# A nanobody interface on an alpha-D-phosphohexomutase domain

The surface covered by this nanobody is a patch of β-strands, bordered by loops, on a bacterial alpha-D-phosphohexomutase C-terminal domain-containing protein. Charged side chains lie among aromatic and aliphatic ones across it. All structures and binding outcomes here are computed, and none is measured.

Target sequence: MTAKLGNPIYQRIDAPATPEQKDRLKKLSPDDVTATTLAGDAITAKLTKAPGNQAAIGGLKVTTAEGWFAARPSGTENVYKIYAESFKDEAHLQAIFTEAEAIVTSALG

Starting nanobody: QVQLVESGGALVQPGGSLRLSCAASGFIVRDYNSRWYRQAPGKEREWVAGMLSITGRTSYEDSVKGRFTISRDDARNTVYLQMNSLKPEDTAVYYCNVGDFDSYWGQGTQVTVSS

The predicted pose of the binder on its target:
Amino acid sequence: MTAKLGNPIYQRIDAPATPEQKDRLKKLSPDDVTATTLAGDAITAKLTKAPGNQAAIGGLKVTTAEGWFAARPSGTENVYKIYAESFKDEAHLQAIFTEAEAIVTSALG
Amino acid sequence: QVQLVESGGALVQPGGSLRLSCAASGFIVRDYNSRWYRQAPGKEREWVAGMLSITGRTSYEDSVKGRFTISRDDARNTVYLQMNSLKPEDTAVYYCNVGDFDSYWGQGTQVTVSS
């Protein structure tokens, strides 16, 4: 095994959310996201709809060249879920989760 | 109805090549991250290769770098894994996985590398 990441790291975490916060997360706009970087990498896209068919994501997806996160409300629990994947390493993945929570918190107002 | 169907698995000799296909229906694969996994008998499923949806950036498990290439054909809505210089240790069922929040799996396709 080399010192560099040999595979992506993919995980999910839950964060507390009221029904009101869950509703706002479903309705976010890319403009509600003011960050320009994620975990040290430039943001390449901020999405609330799938580009190929314009279907609503039901949340927010933010991408960089080295990873991404996506956040959406739980249908059944008072939480929202953050999914993330990093093509760098576990430390980079942890940074994505930390910054994703901050980005979502800021966007929800 | 979302569906992923892998194909292309076969019995090949060491040093041979195969291309696996993962044809999707019910969604557009370009919009989502794509991955290939494999599982040898009695072992845990392991990640092999991945492709990020927007940028198209690829990454590979160390033992397959330089031999395997993940790609996609947006017109055919299909993800591929080109496997060159195959070795007996590449013997496994190969699975396609596509998605972000929820992800979907194909049924798997068997690759066997043996003389």
């Amino acid at each position: 095994m080399t010192a560099k990441l040999g595979n992506p790291i993919y995980q999910r975490i839950d964060a507390p959310a009221t029904p009101e916060q869950k509703d706002r997360l479903k309705k976010l706009s890319p403009d509600d996201v003011t960050a320009t970087t994620l975990a040290g990498d430039a943001i390449t896209a901020k999405l609330t709809k799938a580009p190929g068919n314009q279907a609503a994501i039901g949340g927010l997806k933010v991408t960089t060249a080295e990873g991404w996160f996506a956040a959406r409300p739980s249908g059944t629990e008072n939480v929202y879920k953050i999914y993330a994947e990093s093509f760098k390493d576990e430390a980079h993945l942890q940074a994505i989760f930390t910054e994703a929570e901050a980005i979502v918190t800021s966007a929800l107002g | 109805q979302v569906q992923l169907v892998e194909s292309g698995g076969a019995l090949v000799q060491p040093g041979g090549s195969l291309r696996l296909s993962c044809a999707a229906s019910g969604f557009i694969v370009r919009d989502y991250n794509s991955r290939w996994y494999r599982q040898a008998p009695g072992k845990e499923r392991e990640w092999v290769a991945g492709m990020l949806s927007i940028t198209g950036r690829t990454s590979y498990e160390d033992s397959v770098k330089g031999r395997f290439t993940i790609s996609r054909d947006d017109a055919r809505n299909t993800v591929y894994l080109q496997m060159n210089s195959l070795k007996p240790e590449d013997t496994a069922v190969y699975y396609c996985n596509v998605g972000d929040f929820d992800s979907y799996w194909g049924q798997g396709t068997q690759v066997t590398v043996s003389s």

Numbering is sequential along each chain and follows no antibody scheme. Mutations are always in the binder, and each variant is compared with the parent sequence, the best design up to that point.

## The strands and their bordering loops

The Met51Ile+Asp100Tyr form is predicted to grip the target less tightly. Binder Met51 only grazes target Phe87, whereas Asp100, in CDR3, forms a salt bridge with target Lys61, rests against its Trp68 and makes a backbone hydrogen bond to its Tyr10. Tyrosine forfeits the charge, a plausible cost, but the variant cannot be placed reliably.

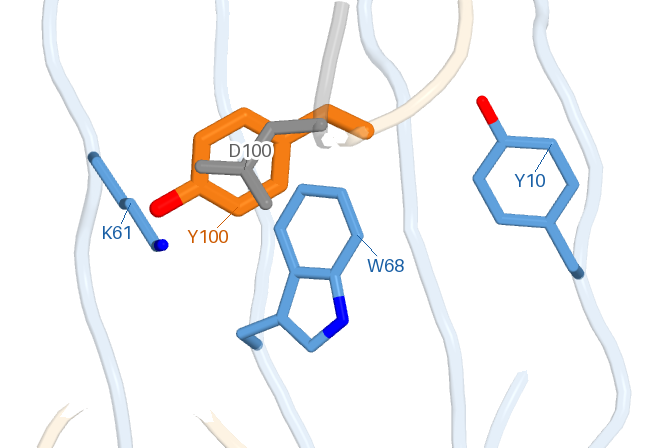
Asp100Tyr overlaid on the parent's pose near target Tyr10, Lys61 and Trp68, with the old side chain gray, the new one orange and target residues blue. Throughout, dashed lines are the polar contacts of just the one model drawn; the text counts only contacts that most of the models share.

With Ile28Thr+Ile54Asn, predicted binding weakens. Binder Ile28, in CDR1, lies against target Gly52 and Asn53, and Ile54, in CDR2, against target Leu47. Both replacements reduce nonpolar surface, although the uncertain model cannot show which matters.

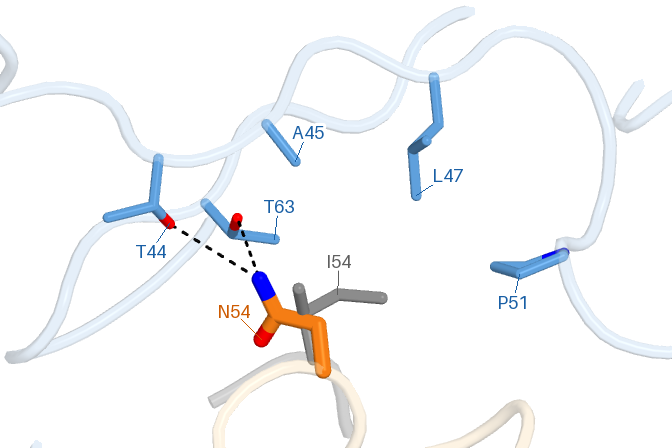
Ile54Asn near target Thr44, Leu47 and Pro51.

Arg35Tyr+Asp100Glu signals a possible loss of predicted affinity. No dependable pose emerges. Glutamate retains the charge facing target Lys61, while tyrosine cannot reproduce the salt bridge from binder Arg35 to target Glu85, making that mutation the likelier cause.

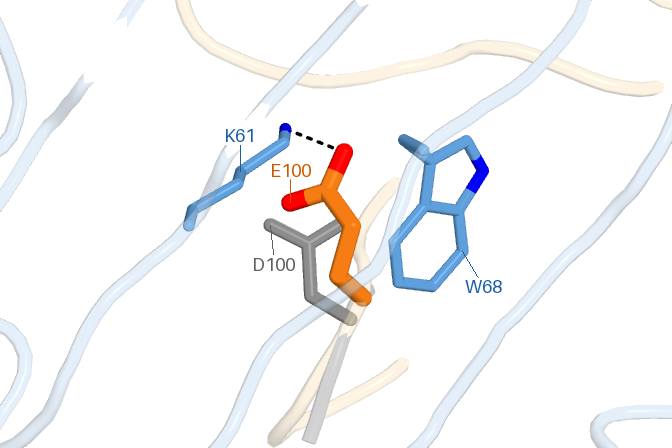
Asp100Glu near target Lys61 and Trp68.

The Gly50Leu+Ile54Val+Asp100Asn variant is a weaker predicted binder than the parent sequence. Leucine adds bulk near target Phe87, valine shortens the side chain beside target Leu47, and asparagine neutralizes the partner of target Lys61. With the binding mode unresolved, any could contribute.

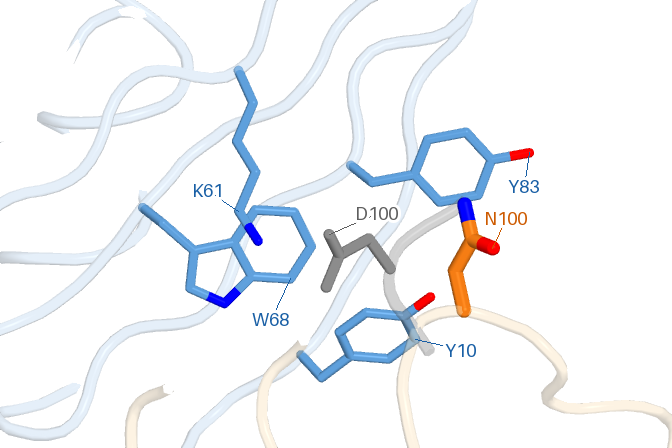
Asp100Asn overlaid on the parent's pose near target Tyr10, Lys61 and Trp68.

The Ile28Pro+Asp31Ser+Ser59Pro form is expected to hold the target less tightly. In the parent, binder Asp31 meets target Ala50 and Pro51 and hydrogen-bonds to the target's Gly52 backbone, while binder Ser59 touches target Phe87. The variant's placement is unreliable, perhaps because the prolines constrain the backbone or serine weakens the loop contact.

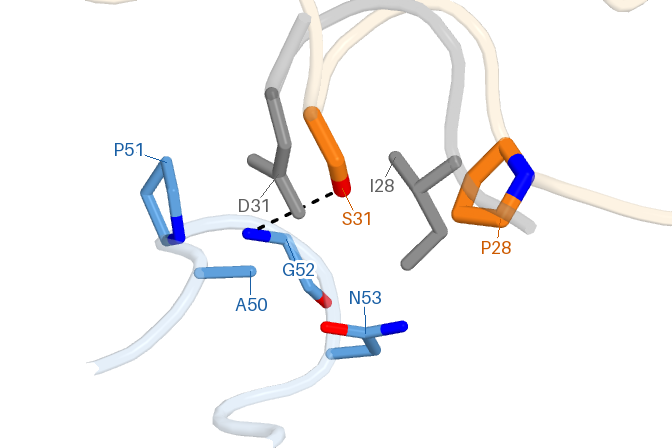
Asp31Ser and Ile28Pro near target Ala50, Pro51, Gly52 and Asn53.

With Phe101Leu alone, computed binding weakens. Binder Phe101 occupies a largely nonpolar pocket formed by target Ile57, Ala70, Ala71, Arg72 and Tyr83. The smaller leucine yields no settled pose, suggesting that this parent depends on the ring.

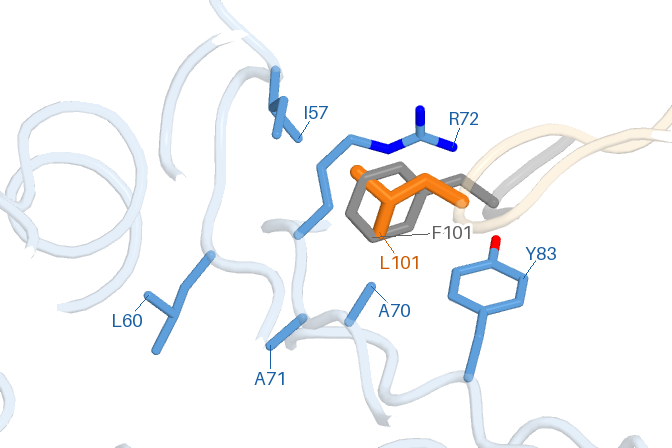
Phe101Leu near target Ile57, Ala70, Arg72 and Tyr83.

Ile28His+Asp31Thr points to a possible drop in predicted affinity. Both residues face the target loop from Ala50 to Asn53, where an aliphatic contact and a carboxylate are given up together. The model is too uncertain to describe their replacements.

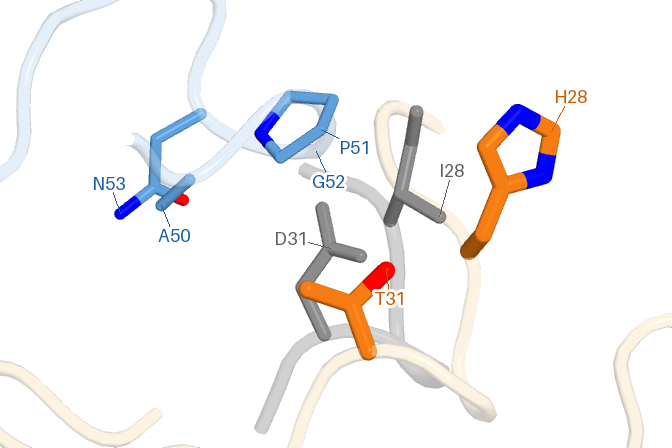
Asp31Thr and Ile28His near target Ala50 to Asn53.

The Gly50Asp+Thr55Asp+Phe101Leu variant is modelled as a weaker binder than the parent sequence. It introduces acids near target Phe87 and Thr44 and again lacks a trustworthy pose. Since Phe101Leu alone has this effect, little can be inferred about the aspartates.

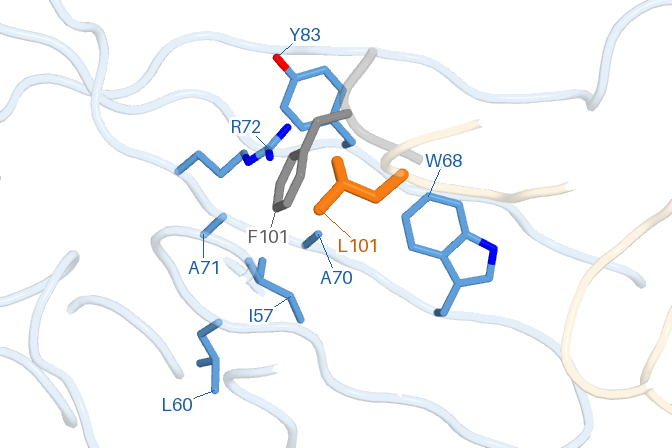
Phe101Leu near target Ile57, Trp68, Arg72 and Tyr83.

## Around target Trp68 and Glu85

The Asn33Ser form is predicted to grip the target far more tightly. Binder Asn33 merely rests against target Trp68, whereas serine hydrogen-bonds to both Trp68 and Glu85 of the target. Binder Arg35 also gains contact with target Tyr10. A short hydroxyl side chain, able to donate and accept hydrogen bonds, probably fits here better than the amide. This variant becomes the parent sequence.

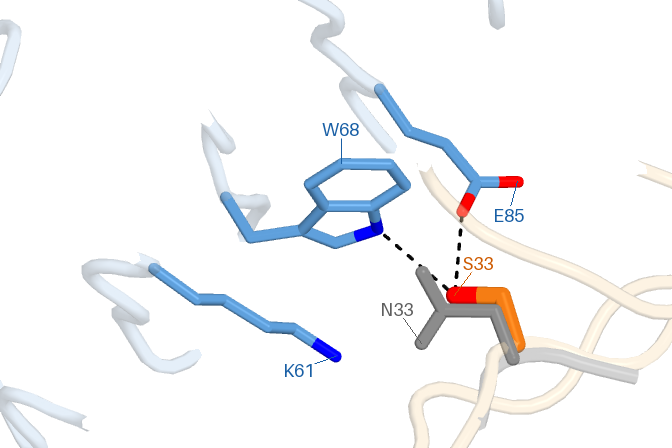
Asn33Ser near target Lys61, Trp68 and Glu85.

With Asp31Glu+Ser59Thr+Phe101Leu, predicted binding weakens sharply. These conservative substitutions alter the size of side chains facing target Gly52, Phe87 and the Ile57 pocket, respectively. No credible placement survives, and their effects cannot be separated.

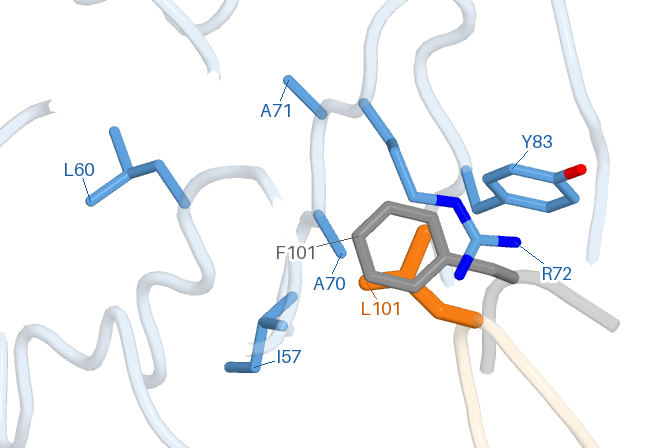
Phe101Leu near target Ile57, Ala70, Ala71 and Tyr83.

## The Phe87 edge and the Ile57 pocket of the target

Leu52Asn+Thr55Leu+Phe101Leu signals a possible gain in predicted affinity. Binder Leu52 lies against target Glu66 and Phe87; asparagine keeps the Phe87 contact and hydrogen-bonds to the backbone of target Thr64 and Ala65. Binder Arg57 gains a hydrogen bond to the backbone of target Phe87, although binder Ser53 loses one to target Lys61, and Leu55 has no lasting contact.

Binder Leu101 now retains most of the pocket contacts and adds a backbone hydrogen bond to target Arg72. Leucine's suitability thus seems to depend on context, perhaps on the new CDR2 bonds, but no mutation can be credited alone. All three are carried forward.

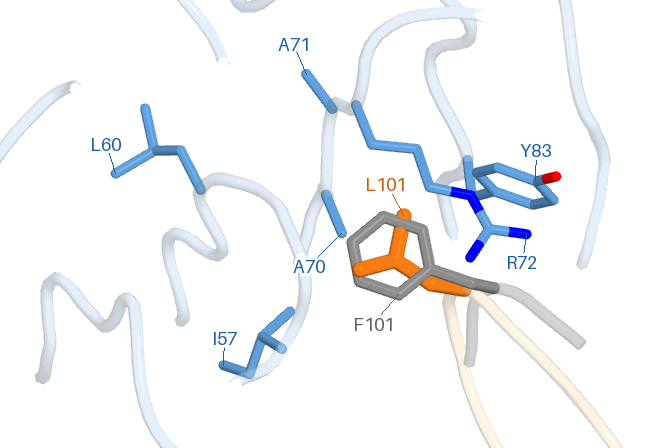
Phe101Leu near target Ile57, Arg72 and Tyr83.

The Phe27Tyr+Ile54Gly variant is a stronger predicted binder than the parent sequence. Binder Phe27 only brushes target Asn53, and neither Tyr27 nor either residue at position 54 touches the target consistently. The contacts do not explain the gain. Both mutations join the parent sequence.

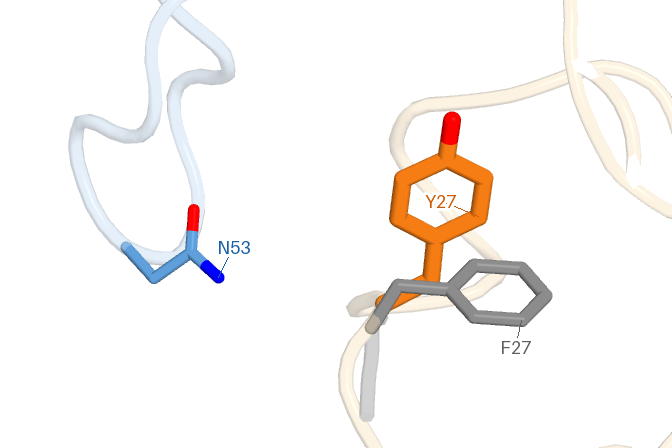
Phe27Tyr near target Asn53.

The Asp31Gly+Leu101Ile form is expected to grip the target far less tightly. Glycine keeps the backbone hydrogen bond to target Lys61 but gives up the target's Ala50, Pro51 and Gly52. Isoleucine, branched nearer its backbone, loses target Ile57 and Gly58 and the hydrogen bond to Arg72. Both sites probably contribute.

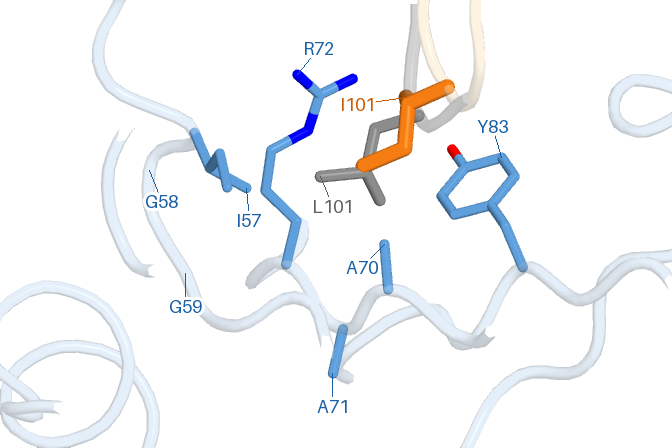
Leu101Ile near target Ile57, Gly58, Arg72 and Tyr83.

With Ile28Asn+Arg57Glu+Leu101Tyr, modelled binding weakens greatly. The binder shifts, and its Asn28 scarcely reaches target Gly52 and Asn53. Charge reversal at binder position 57 removes the salt bridge to target Glu66, and the glutamate meets target Thr44 and Ala65 instead. Binder Tyr101 loses target Ile57 and Gly58, and binder Ser33 its bond to target Glu85. New hydrogen bonds elsewhere apparently fail to compensate.

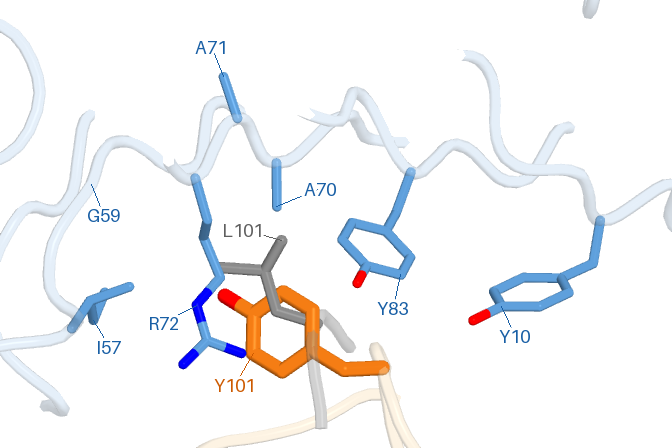
Leu101Tyr near target Tyr10, Ile57, Arg72 and Tyr83.

## The charged sites and the CDR2 turn

Gly56Asp+Asp100Glu registers as possibly neutral for predicted affinity. Binder position 56 stays clear of the target, and Glu100 preserves aspartate's contacts, including the salt bridge to target Lys61. The longer acid appears tolerated here, but the parent sequence is retained.

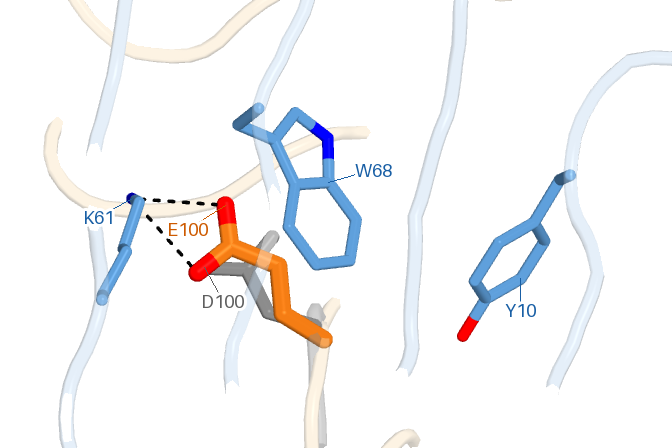
Asp100Glu near target Tyr10, Lys61 and Trp68.

The Asp100Gly variant is a far weaker predicted binder than the parent sequence. It cannot be positioned with confidence. Glycine removes the side chain that meets target Lys61 and Trp68 and may loosen CDR3, so the loss need not reflect charge alone.

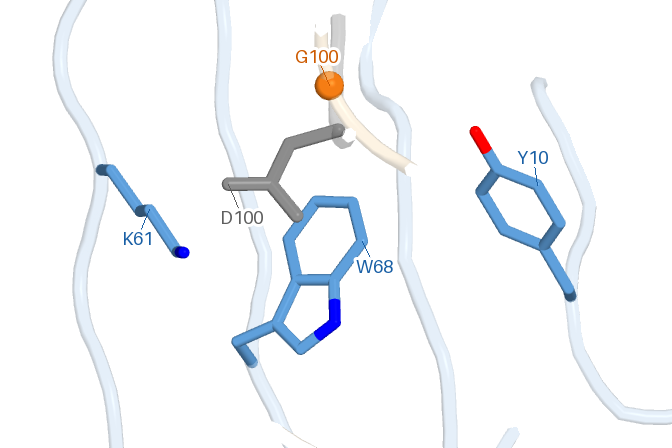
Asp100Gly overlaid on the parent's pose near target Tyr10, Lys61 and Trp68.

The Gly56Arg form is predicted to grip the target about as tightly. Like glycine and aspartate, arginine makes no sustained target contact here, which probably explains the indifference to charge. The mutation is not kept.

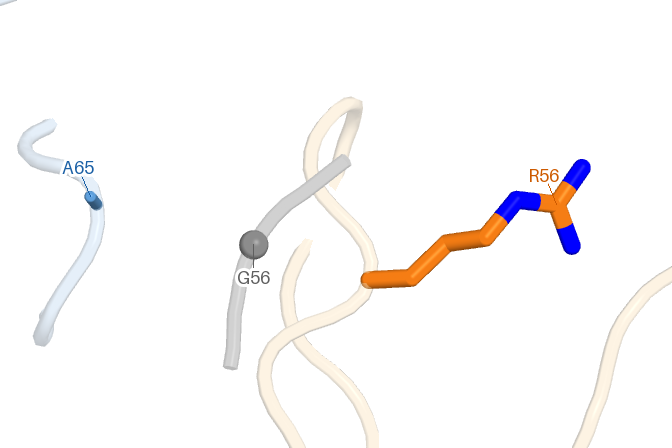
Gly56Arg near target Ala65.

With Arg35Gln, computed binding weakens sharply. Binder Arg35 lies against target Tyr10 and pairs with target Glu85. Shorter, neutral glutamine cannot form that salt bridge, and the pose becomes indeterminate, implying a need for arginine's charge, reach or both.

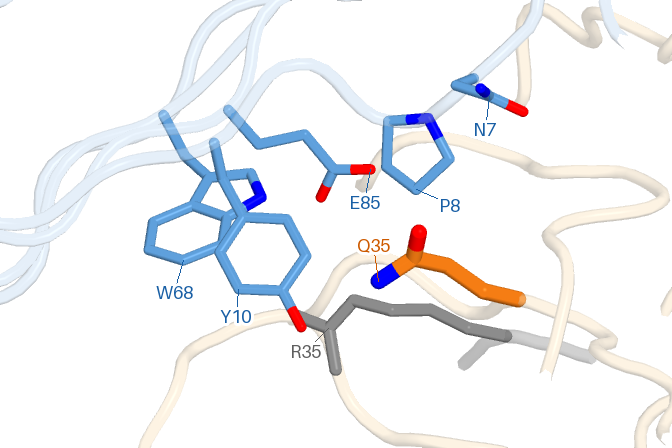
Arg35Gln near target Tyr10, Trp68 and Glu85.

Asp100Gln+Asp102Lys indicates a possible large loss of predicted affinity. Glutamine reduces the salt bridge with target Lys61 to a hydrogen bond and loses the backbone bond to target Tyr10. Binder Asp102 pairs with target Arg72, whereas lysine, now of like charge, has no stable contact. Losing both ion pairs plausibly explains the result.

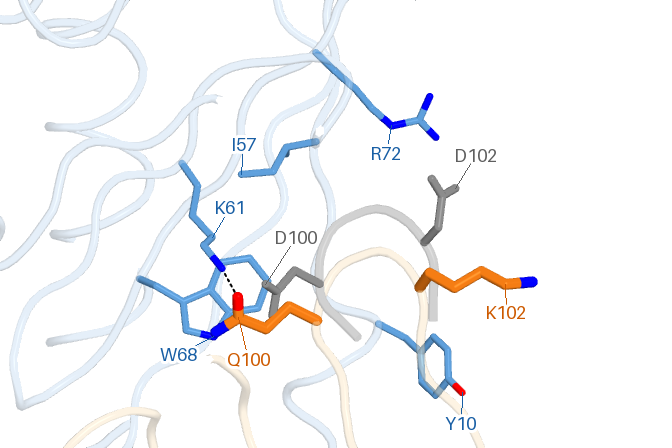
Asp100Gln and Asp102Lys near target Lys61, Trp68 and Arg72.

## What the target wants from a binder

The best design carries Phe27Tyr+Asn33Ser+Leu52Asn+Ile54Gly+Thr55Leu+Phe101Leu. It is predicted to bind far better than the starting nanobody, with a confidently modelled interface.

Final nanobody: QVQLVESGGALVQPGGSLRLSCAASGYIVRDYSSRWYRQAPGKEREWVAGMNSGLGRTSYEDSVKGRFTISRDDARNTVYLQMNSLKPEDTAVYYCNVGDLDSYWGQGTQVTVSS

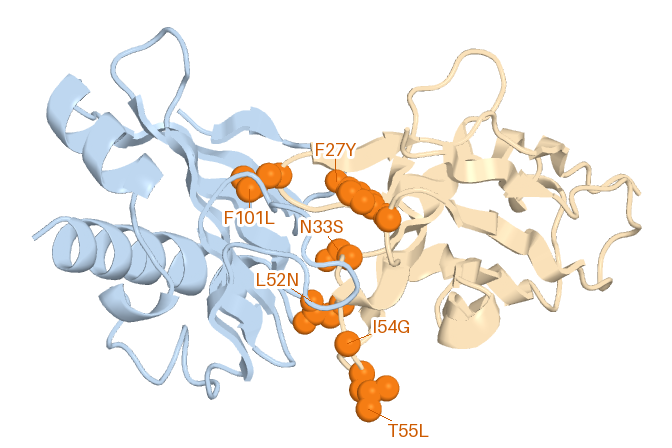
The final complex, with the target pale blue, the binder pale orange and side chains that differ from the start as orange spheres.

The predictions favor complementary charges: binder Arg35 opposite target Glu85, and aspartate or glutamate at binder position 100 opposite target Lys61. Binder Arg57 and Asp102 pair with target Glu66 and Arg72, though both are tested only in combinations.

They also favor small, polar serine at binder position 33, beside target Trp68 and Glu85. Binder Asn52 suits the exposed backbone of target Thr64 and Ala65, while binder Ile28 and Asp31 cover the target loop from Ala50 to Asn53. Binder position 101 appears to need a hydrophobic side chain that reaches target Ile57, with leucine favored only alongside Asn52 and Leu55 in the Ser33 background.

Binder position 56 tolerates either charge. The changes to avoid, by these predictions, are neutralizing or reversing the paired charges and giving up contact with the target's Ile57 pocket or Ala50–Asn53 loop.